# Antibody variants against phosphocarrier protein NPr

The target is phosphocarrier protein NPr: MTPEALDSPDETGPRRSATIANRRGLHARAAAKFVKLAATFDAQVIVGHRGTEVSGLSIMGLMMLAAAPGCCIDLRASGNQAEAVLDALCDLIDRKFDED

The starting Fv, with its heavy chain (HC) and light chain (LC) each numbered sequentially: VH: QVQLVQSGAEVKKPGSSVKVSCKASGGNVDDDFLSWVRQAPGQGLEYLGEVFFVDGKPNYNKKFKGRVTITADKSTSTAYMELSSLRSEDTAVYYCARLEFSISRGQIDGFYWGQGTMVTVSS VL: DVVMTQSPLSLPVTLGQPASISCRSSQSLVGSEKYATYNWFQQRPGQSPRRLIYKTSNRDSGVPDRFSGSGSGTDFTLKISRVEAEDVGVYYCMQETLYSATFGQGTKLEIK

Co-folded model of the target and the binder:
């Protein structure tokens, strides 16, 4: 069951678009790294792909986006560290989730 | 409630290996990392590494890379730590520890510790 | 590599008085260590460690509000507003990165 706890998105919060470049895409290990990094910030993160939005703290949600190499995902955040979390997550994605 | 139960105490000779198990129950183990930490008698805590249950892949403290092997069996919710080429300074209590991510709460929840496994390396 | 340095290493405190423990990170923010959080653990005599504080200032579930954490940059502090007998034990700070964790040396808290 998908969580009903996601608040309505803050349409005015910071947003980023990022291209998935690692060979396995947003698979379980990549999703785990994403979640672990996002959780270090005082911020909420929403990730969108093909009209579906999931919490950036949901490993299962991120995997279900099925973002393959070459896909763009949308990131938006709110909270005290909203810009910082997006900077960090985009950096992780640009590093191909630290995997070959 | 998350519960981590470790295998029993071991006495080993120098040069041998030890494999400690940690069975997780309660909560959703498939969404988390499991870490291994040791404590020599009268000493502080020392991180060994971790494993992600979903893919079974570890990260190691570089100090122990080459001597430590950390694995996970998702079907039994059990993680393992094996330390080879044992020396007397490897005598310690070995703990597993776990950060639980709660899907129902949408947040990282709790840091749980096993009861510890005493490993004694002596001639 | 990162070194977490605690001060003091031994902390005798009168029951009911405040206590303060400092932790400093040597700071190694390259690669996977670029993003870190800071945690505090308590280990009572004969017990497994227990997390008290995560992400610098957040109390873990079930931790009494007499425990508080603060800090920024490389300098972090654990405070106990009124020490109780059950607070005897060793306190560790820990830096956690995406791939690794490093503990401080520990601070032994004792009742005078």
């Amino acid at each position: 069951m998908t969580p009903e706890a996601l608040d309505s998105p803050d349409e005015t919060g910071p947003r980023r678009s990022a291209t998935i470049a690692n060979r396995r895409g947003l698979h379980a290990r990549a999703a785990a790294k994403f979640v672990k990094l996002a959780a270090t910030f005082d911020a909420q993160v929403i990730v969108g792909h093909r009209g579906t939005e999931v919490s950036g703290l949901s490993i299962m949600g991120l995997m279900m986006l099925a973002a393959a190499p070459g896909c763009c995902i949308d990131l938006r955040a709110s909270g005290n560290q909203a810009e910082a979390v997006l900077d960090a997550l985009c950096d992780l994605i640009d590093r191909k989730f630290d995997e070959d | 409630q998350v519960q981590l139960v470790q295998s029993g105490a071991e006495v080993k000779k120098p040069g041998s290996s030890v494999k400690v198990s940690c069975k997780a129950s309660g909560g959703n183990v498939d969404d988390d990392f499991l870490s291994w930490v040791r404590q020599a008698p009268g000493q502080g805590l020392e991180y060994l590494g971790e494993v992600f249950f979903v893919d079974g892949k570890p990260n190691y403290n570089k100090k122990f890379k080459g001597r430590v092997t950390i694995t996970a069996d998702k079907s039994t919710s059990t993680a393992y730590m094996e330390l080879s080429s044992l020396r007397s300074e490897d005598t310690a209590v070995y703990y597993c520890a776990r950060l639980e991510f709660s899907i129902s709460r949408g947040q990282i929840d709790g840091f749980y510790w096993g009861q510890g496994t005493m490993v004694t390396v002596s001639s | 590599d990162v070194v977490m340095t605690q001060s003091p290493l031994s902390l005798p405190v009168t029951l009911g008085q405040p206590a303060s423990i400092s932790c400093r990170s040597s700071q190694s923010l390259v690669g996977s260590e670029k993003y870190a959080t800071y945690n505090w653990f308590q280990q009572r005599p004969g017990q497994s460690p227990r997390r008290l504080i995560y992400k610098t200032s957040n109390r873990d579930s079930g931790v009494p509000d007499r425990f508080s954490g603060s800090g920024s940059g490389t300098d972090f502090t654990l405070k106990i507003s009124r020490v109780e007998a059950e607070d005897v034990g060793v306190y560790y700070c820990m830096q956690e990165t995406l791939y690794s964790a490093t503990f401080g040396q520990g601070t032994k808290l004792e009742i005078k």

All structures and effects on binding described here are computed, not measured.

## Mutant 1

Problem: LC T37 rests against target T40, and LC K55 hydrogen-bonds to the backbone of target A39 and F41. With the starting design as the reference, what do LC T37E and LC K55L do?

Solution: Predicted binding is far weaker, and neither change is kept. The mutant cannot be placed reliably. Leucine cannot make lysine's side-chain hydrogen bonds, and glutamate may fit poorly beside target T40, but either could be responsible.

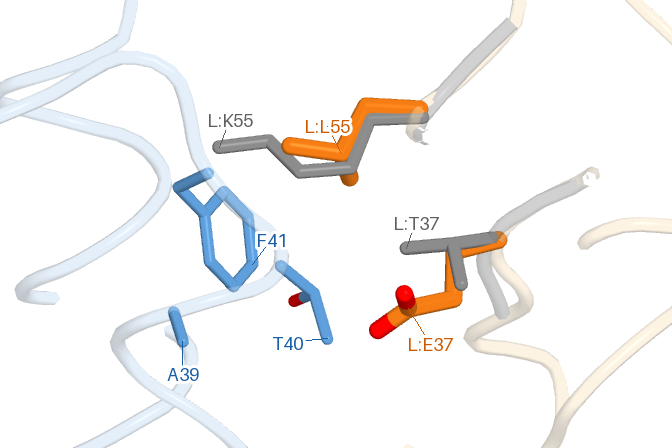
LC K55L and LC T37E are overlaid on the reference pose near target A39, T40 and F41, with old side chains gray, new ones orange and target residues blue. These views use one predicted model apiece and draw its polar contacts as dashes; the text goes by what most predictions agree on, which may be fewer bonds.

## Mutant 2

Problem: HC D55 forms a salt bridge with target R29, while HC F101 contacts target V35. How do HC D55I and HC F101Y fare together?

Solution: Predicted affinity decreases, so the reference stands. No trustworthy pose emerges. Losing the negative charge opposite target R29 is a plausible cost, though the pair does not reveal either change's own effect.

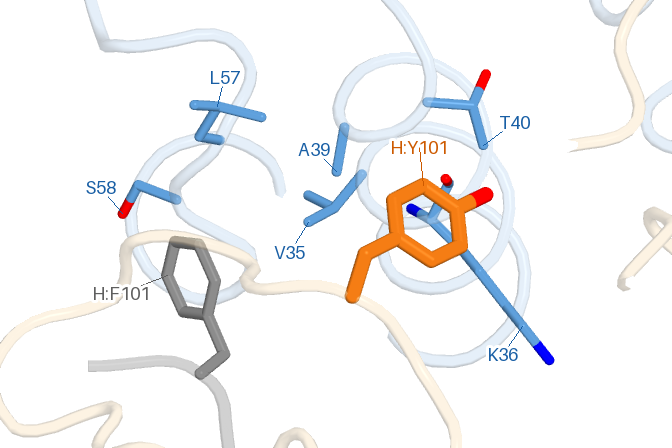
HC F101Y is overlaid on the reference pose near target V35, K36 and L57.

## Mutant 3

Problem: HC D31 only grazes target I59 and M60, and HC F101 lies against target V35. What follows from HC D31N with HC F101V?

Solution: The pair is predicted to be harmless, but offers no gain and is dropped. HC N31 settles against target M60, HC V101 has no lasting contact, and HC E100 gains a salt bridge to target K36. Gains and losses may cancel.

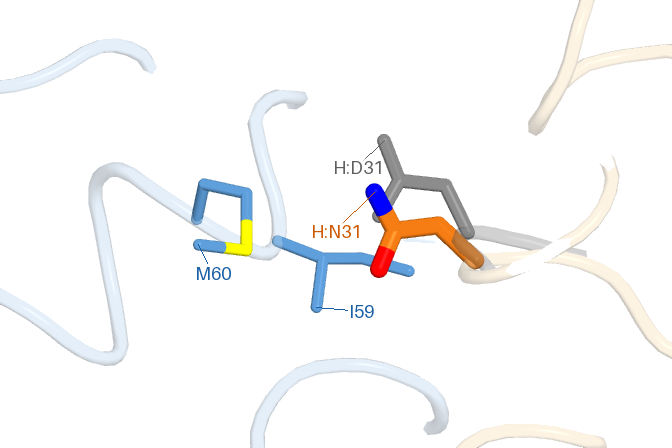
HC D31N is shown beside target I59 and M60.

## Mutant 4

Problem: HC D31, in CDR-H1, sits at the fringe of target I59 and M60. What does HC D31F do?

Solution: The modelled interface improves, and this mutant becomes the reference. The ring packs against both I59 and M60. These hydrophobic target side chains probably suit a large nonpolar partner better than a short, charged one that prefers water.

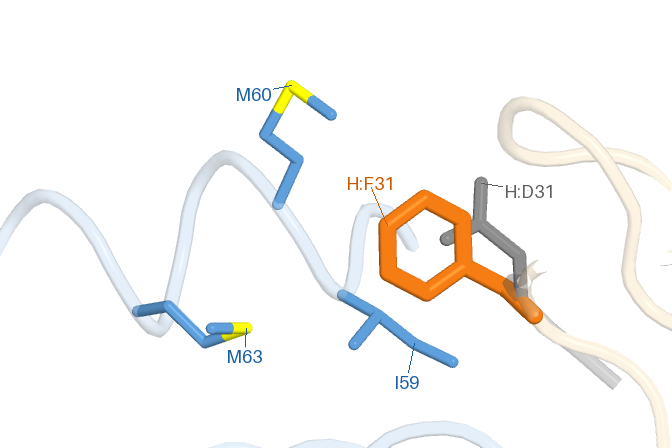
HC D31F appears with target I59, M60 and M63.

## Mutant 5

Problem: LC Y99 touches target K33 and D98, and hydrogen-bonds to the latter. What is the effect of LC Y99F?

Solution: This change is predicted to be harmful, and tyrosine stays. Phenylalanine still meets target K33 but loses D98. Since the two rings differ only by a hydroxyl, its hydrogen bond to the carboxylate is probably what matters.

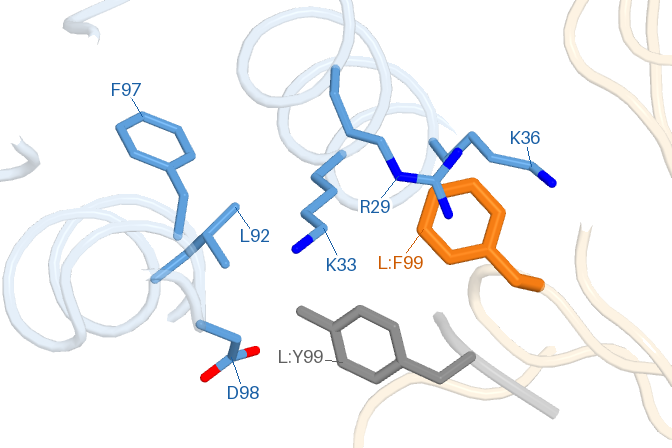
LC Y99F is shown among target residues including K33, F97 and D98.

## Mutant 6

Problem: HC G106 scarcely reaches target L57. LC K55 lies against target T40 and bonds to the backbone of target A39. What happens with HC G106L and LC K55V?

Solution: Predicted binding is weaker, and both are discarded. HC L106 contacts target L57, while LC V55 keeps target T40 but loses the hydrogen bond. Target K36 gains contact with HC E100 but loses its salt bridge to HC E50. The lost polar interactions may outweigh the added packing.

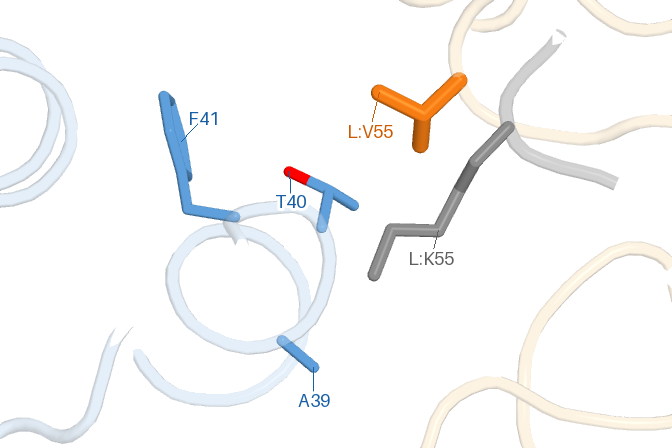
LC K55V is drawn with target A39, T40 and F41.

## Mutant 7

Problem: LC S32 brushes target R95 and D98. How does LC S32Q compare?

Solution: Predicted affinity is essentially unchanged, so serine remains. Glutamine only skims target D98, and elsewhere HC D55 gains packing against target R29. The longer neutral side chain seems to find no firm partner.

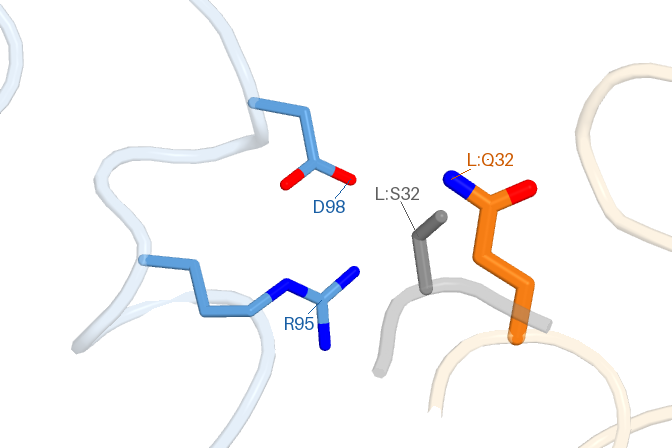
LC S32Q is shown near target R95 and D98.

## Mutant 8

Problem: HC F101, in CDR-H3, contacts target V35 and K36 in the reference. What does HC F101Y do alone?

Solution: Predicted binding is stronger, and the change is carried forward. Tyrosine lies against target I59 and hydrogen-bonds to its backbone. HC I108 picks up target V35, and HC D55 packs against target R29. The hydroxyl probably anchors the ring to the target's main chain. This points to HC D55I as the liability in mutant 2, although that mutant also lacks HC F31.

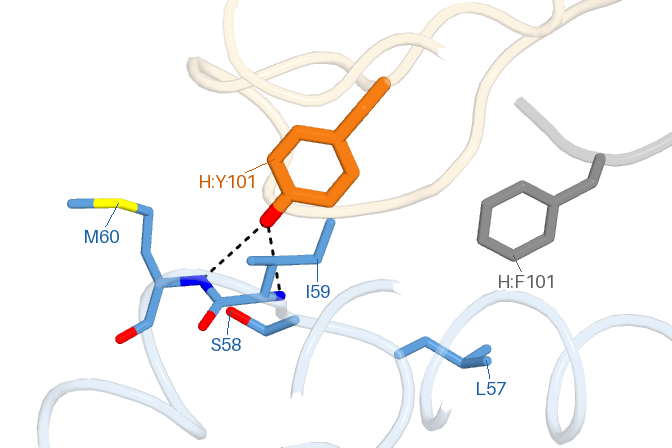
HC F101Y is shown by target L57, S58, I59 and M60, with the old binder overlaid on the new pose.

## Mutant 9

Problem: LC Y35 nestles against target L37, F41 and A88. How does LC Y35L fare on this nonpolar patch?

Solution: The modelled interface deteriorates, and tyrosine is retained. Leucine hardly reaches target F41 and A88, and HC F31 loses contact with target M63. Hydrophobicity alone seems insufficient here without the ring's length and broad face.

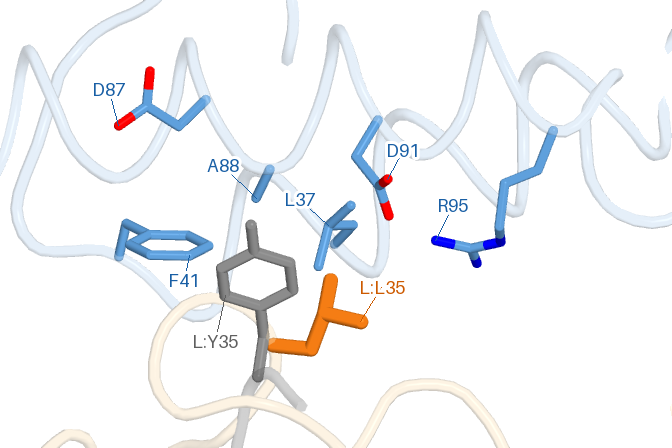
LC Y35L appears with target residues including L37, F41 and A88.

## Mutant 10

Problem: HC Y101 contacts target I59 and LC L98 contacts target K36, each through packing and a hydrogen bond involving backbone. What comes of HC Y101V with LC L98Y?

Solution: Predicted affinity decreases sharply, leaving the reference in place. HC V101 only brushes target V35 and K36, LC Y98 meets target R95, and the pose shifts. Target K33 trades LC Y99 for HC F33 and HC E50, and LC Y99 loses its bond to target D98. Removing an anchor while adding bulk elsewhere may unseat the binder.

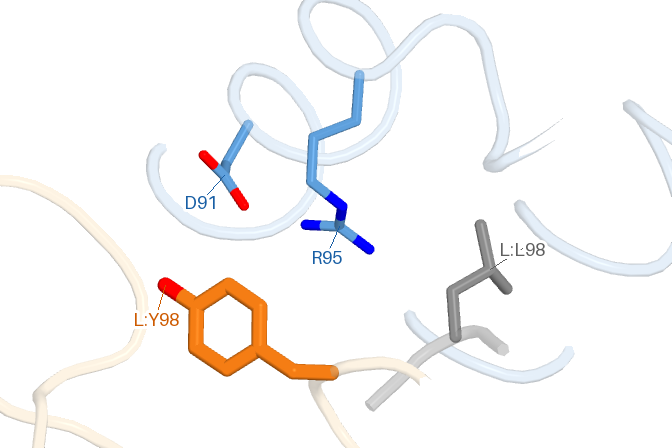
LC L98Y is shown near target D91 and R95, with the old binder overlaid on the new pose.

## Mutant 11

Problem: HC F52 covers target R29 and A32, and LC T37 touches target T40. What is the result of HC F52E and LC T37N?

Solution: Together they are predicted to be harmful, and neither is adopted. LC N37 still contacts target T40, but HC E52 makes only glancing contact with target R29 and K33. Among other adjustments, HC K57 comes close to the like charge of target R29. Glutamate may give up nonpolar packing without earning a salt bridge, though LC T37N could also contribute.

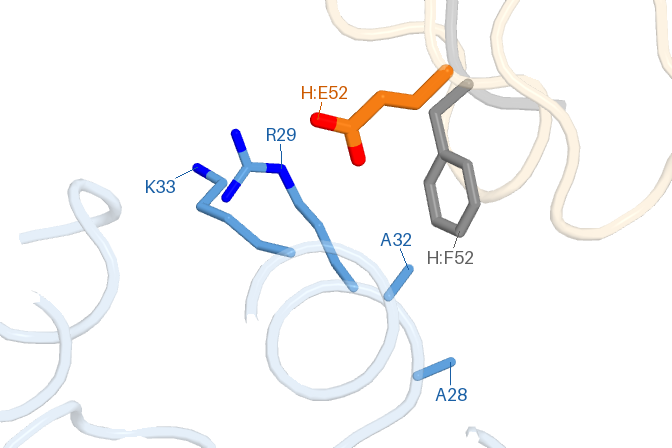
HC F52E is drawn beside target A28, R29, A32 and K33.

## Mutant 12

Problem: HC G106 lightly touches target L57 and S58. What does HC G106T do?

Solution: Predicted binding stays about the same, and glycine is kept. Threonine's contact is just as marginal. HC Y101 gains target V35 and a bond to the backbone of target L57, while HC I108 loses V35, which suggests a reshuffle with little net benefit.

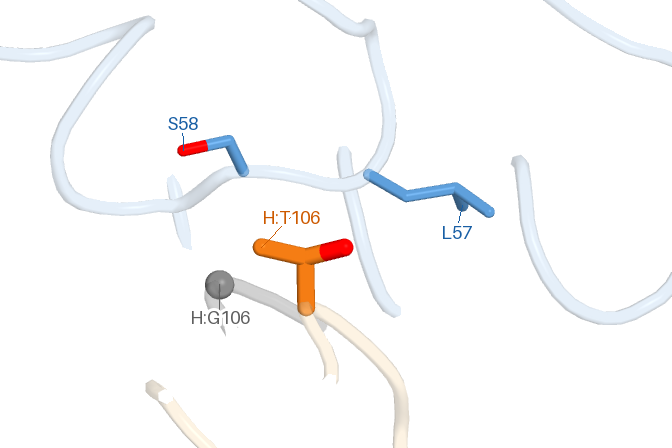
HC G106T is shown next to target L57 and S58.

## Mutant 13

Problem: HC F52 rests on target R29 and A32, while LC S32 just reaches target R95. How do HC F52L and LC S32R fare?

Solution: Predicted affinity increases, and both changes enter the reference. HC L52 keeps the same partners, and LC R32 lies against target R95 and D98. HC V54, L99 and Y101 gain contacts with target A28, K36 and V35, respectively. Leucine apparently supplies enough nonpolar surface, and arginine's reach may help, but the credit cannot be divided.

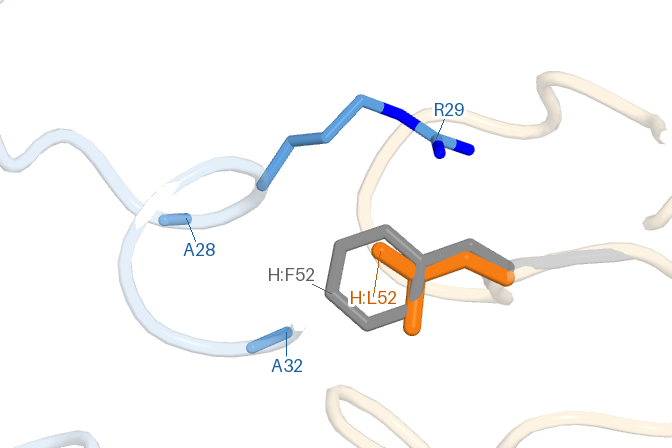
HC F52L appears with target A28, R29 and A32.

## Mutant 14

Problem: HC F33 sits against target A32 and K36. HC Y101 contacts target V35 and I59 and bonds to the latter's backbone. What do HC F33D and HC Y101W do?

Solution: The modelled interface deteriorates greatly, and the pair is set aside. HC D33 forms a salt bridge with target K36, while HC W101 moves to target A39 and loses the hydrogen bond. HC L52, L99 and I108 also lose contacts along that target helix. The new charge pair probably cannot repay the lost packing and anchor.

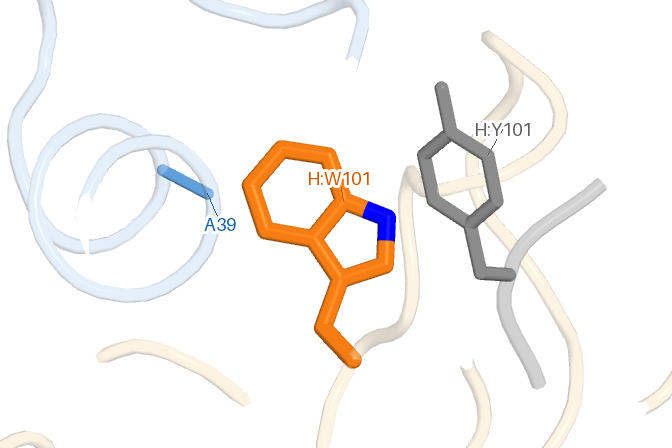
HC Y101W is shown by target A39, with the old binder overlaid on the new pose.

## Mutant 15

Problem: HC G106 skirts target L57 and S58, and HC I108 contacts target V35 and K36. What follows from HC G106E with HC I108F?

Solution: The pair is predicted to be helpful and joins the reference. HC E106 touches and hydrogen-bonds to target S58, while HC F108 keeps target V35 and K36. HC Y101 gives up target V35 but bonds to the backbone of target L57, and LC Y35 gains target L37. A polar partner for the loop and a broader surface against the helix may both contribute.

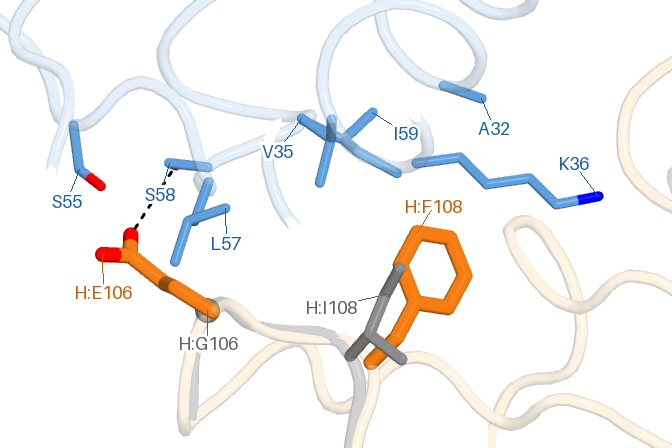
HC I108F and HC G106E are drawn with target residues including V35, K36, L57 and S58.

## What this target wants from a binder

The best design carries HC D31F, F52L, F101Y, G106E and I108F, plus LC S32R, and its predicted binding is far stronger than that of the starting design.

Its sequence is: VH: QVQLVQSGAEVKKPGSSVKVSCKASGGNVDFDFLSWVRQAPGQGLEYLGEVLFVDGKPNYNKKFKGRVTITADKSTSTAYMELSSLRSEDTAVYYCARLEYSISREQFDGFYWGQGTMVTVSS VL: DVVMTQSPLSLPVTLGQPASISCRSSQSLVGREKYATYNWFQQRPGQSPRRLIYKTSNRDSGVPDRFSGSGSGTDFTLKISRVEAEDVGVYYCMQETLYSATFGQGTKLEIK

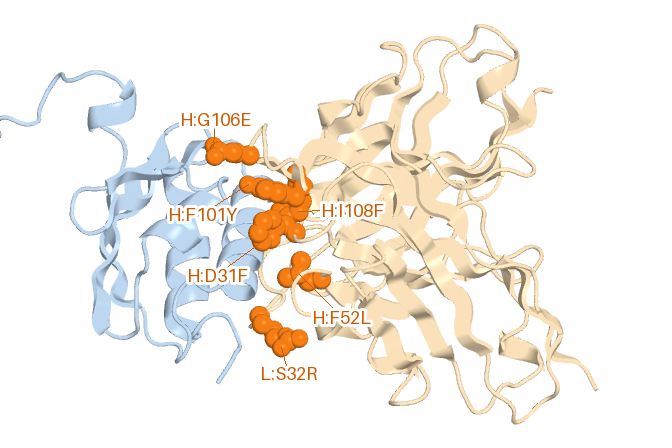
The whole final complex shows the target in pale blue and the binder in pale orange, with side chains that differ from the start as orange spheres.

The predictions favor aromatic rings on the target's helical surfaces: HC F31 on I59, M60 and M63, and LC Y35 on L37, F41 and A88. Around target A32, V35 and K36, they favor nonpolar side chains at HC 33, HC 52, HC 108 and LC 98, although that evidence comes from paired changes.

They also favor well-placed polar groups. Tyrosine outperforms phenylalanine at HC 101, facing the backbone of target L57 and I59, and at LC 99, facing target D98. The best design keeps salt bridges from HC E50 to target K36 and from HC D55 to target R29, with hydrogen bonds from LC K55 to the backbone of target A39 and F41 and from HC E106 to target S58. The role of LC R32 is less certain, as it is not among the final model's firm contacts.

The predictions argue against shrinking LC Y35 or replacing hydrogen-bonding side chains with purely nonpolar ones. More tentatively, they discourage acids at HC 33, HC 52 and LC 37, tyrosine at LC 98 and tryptophan at HC 101.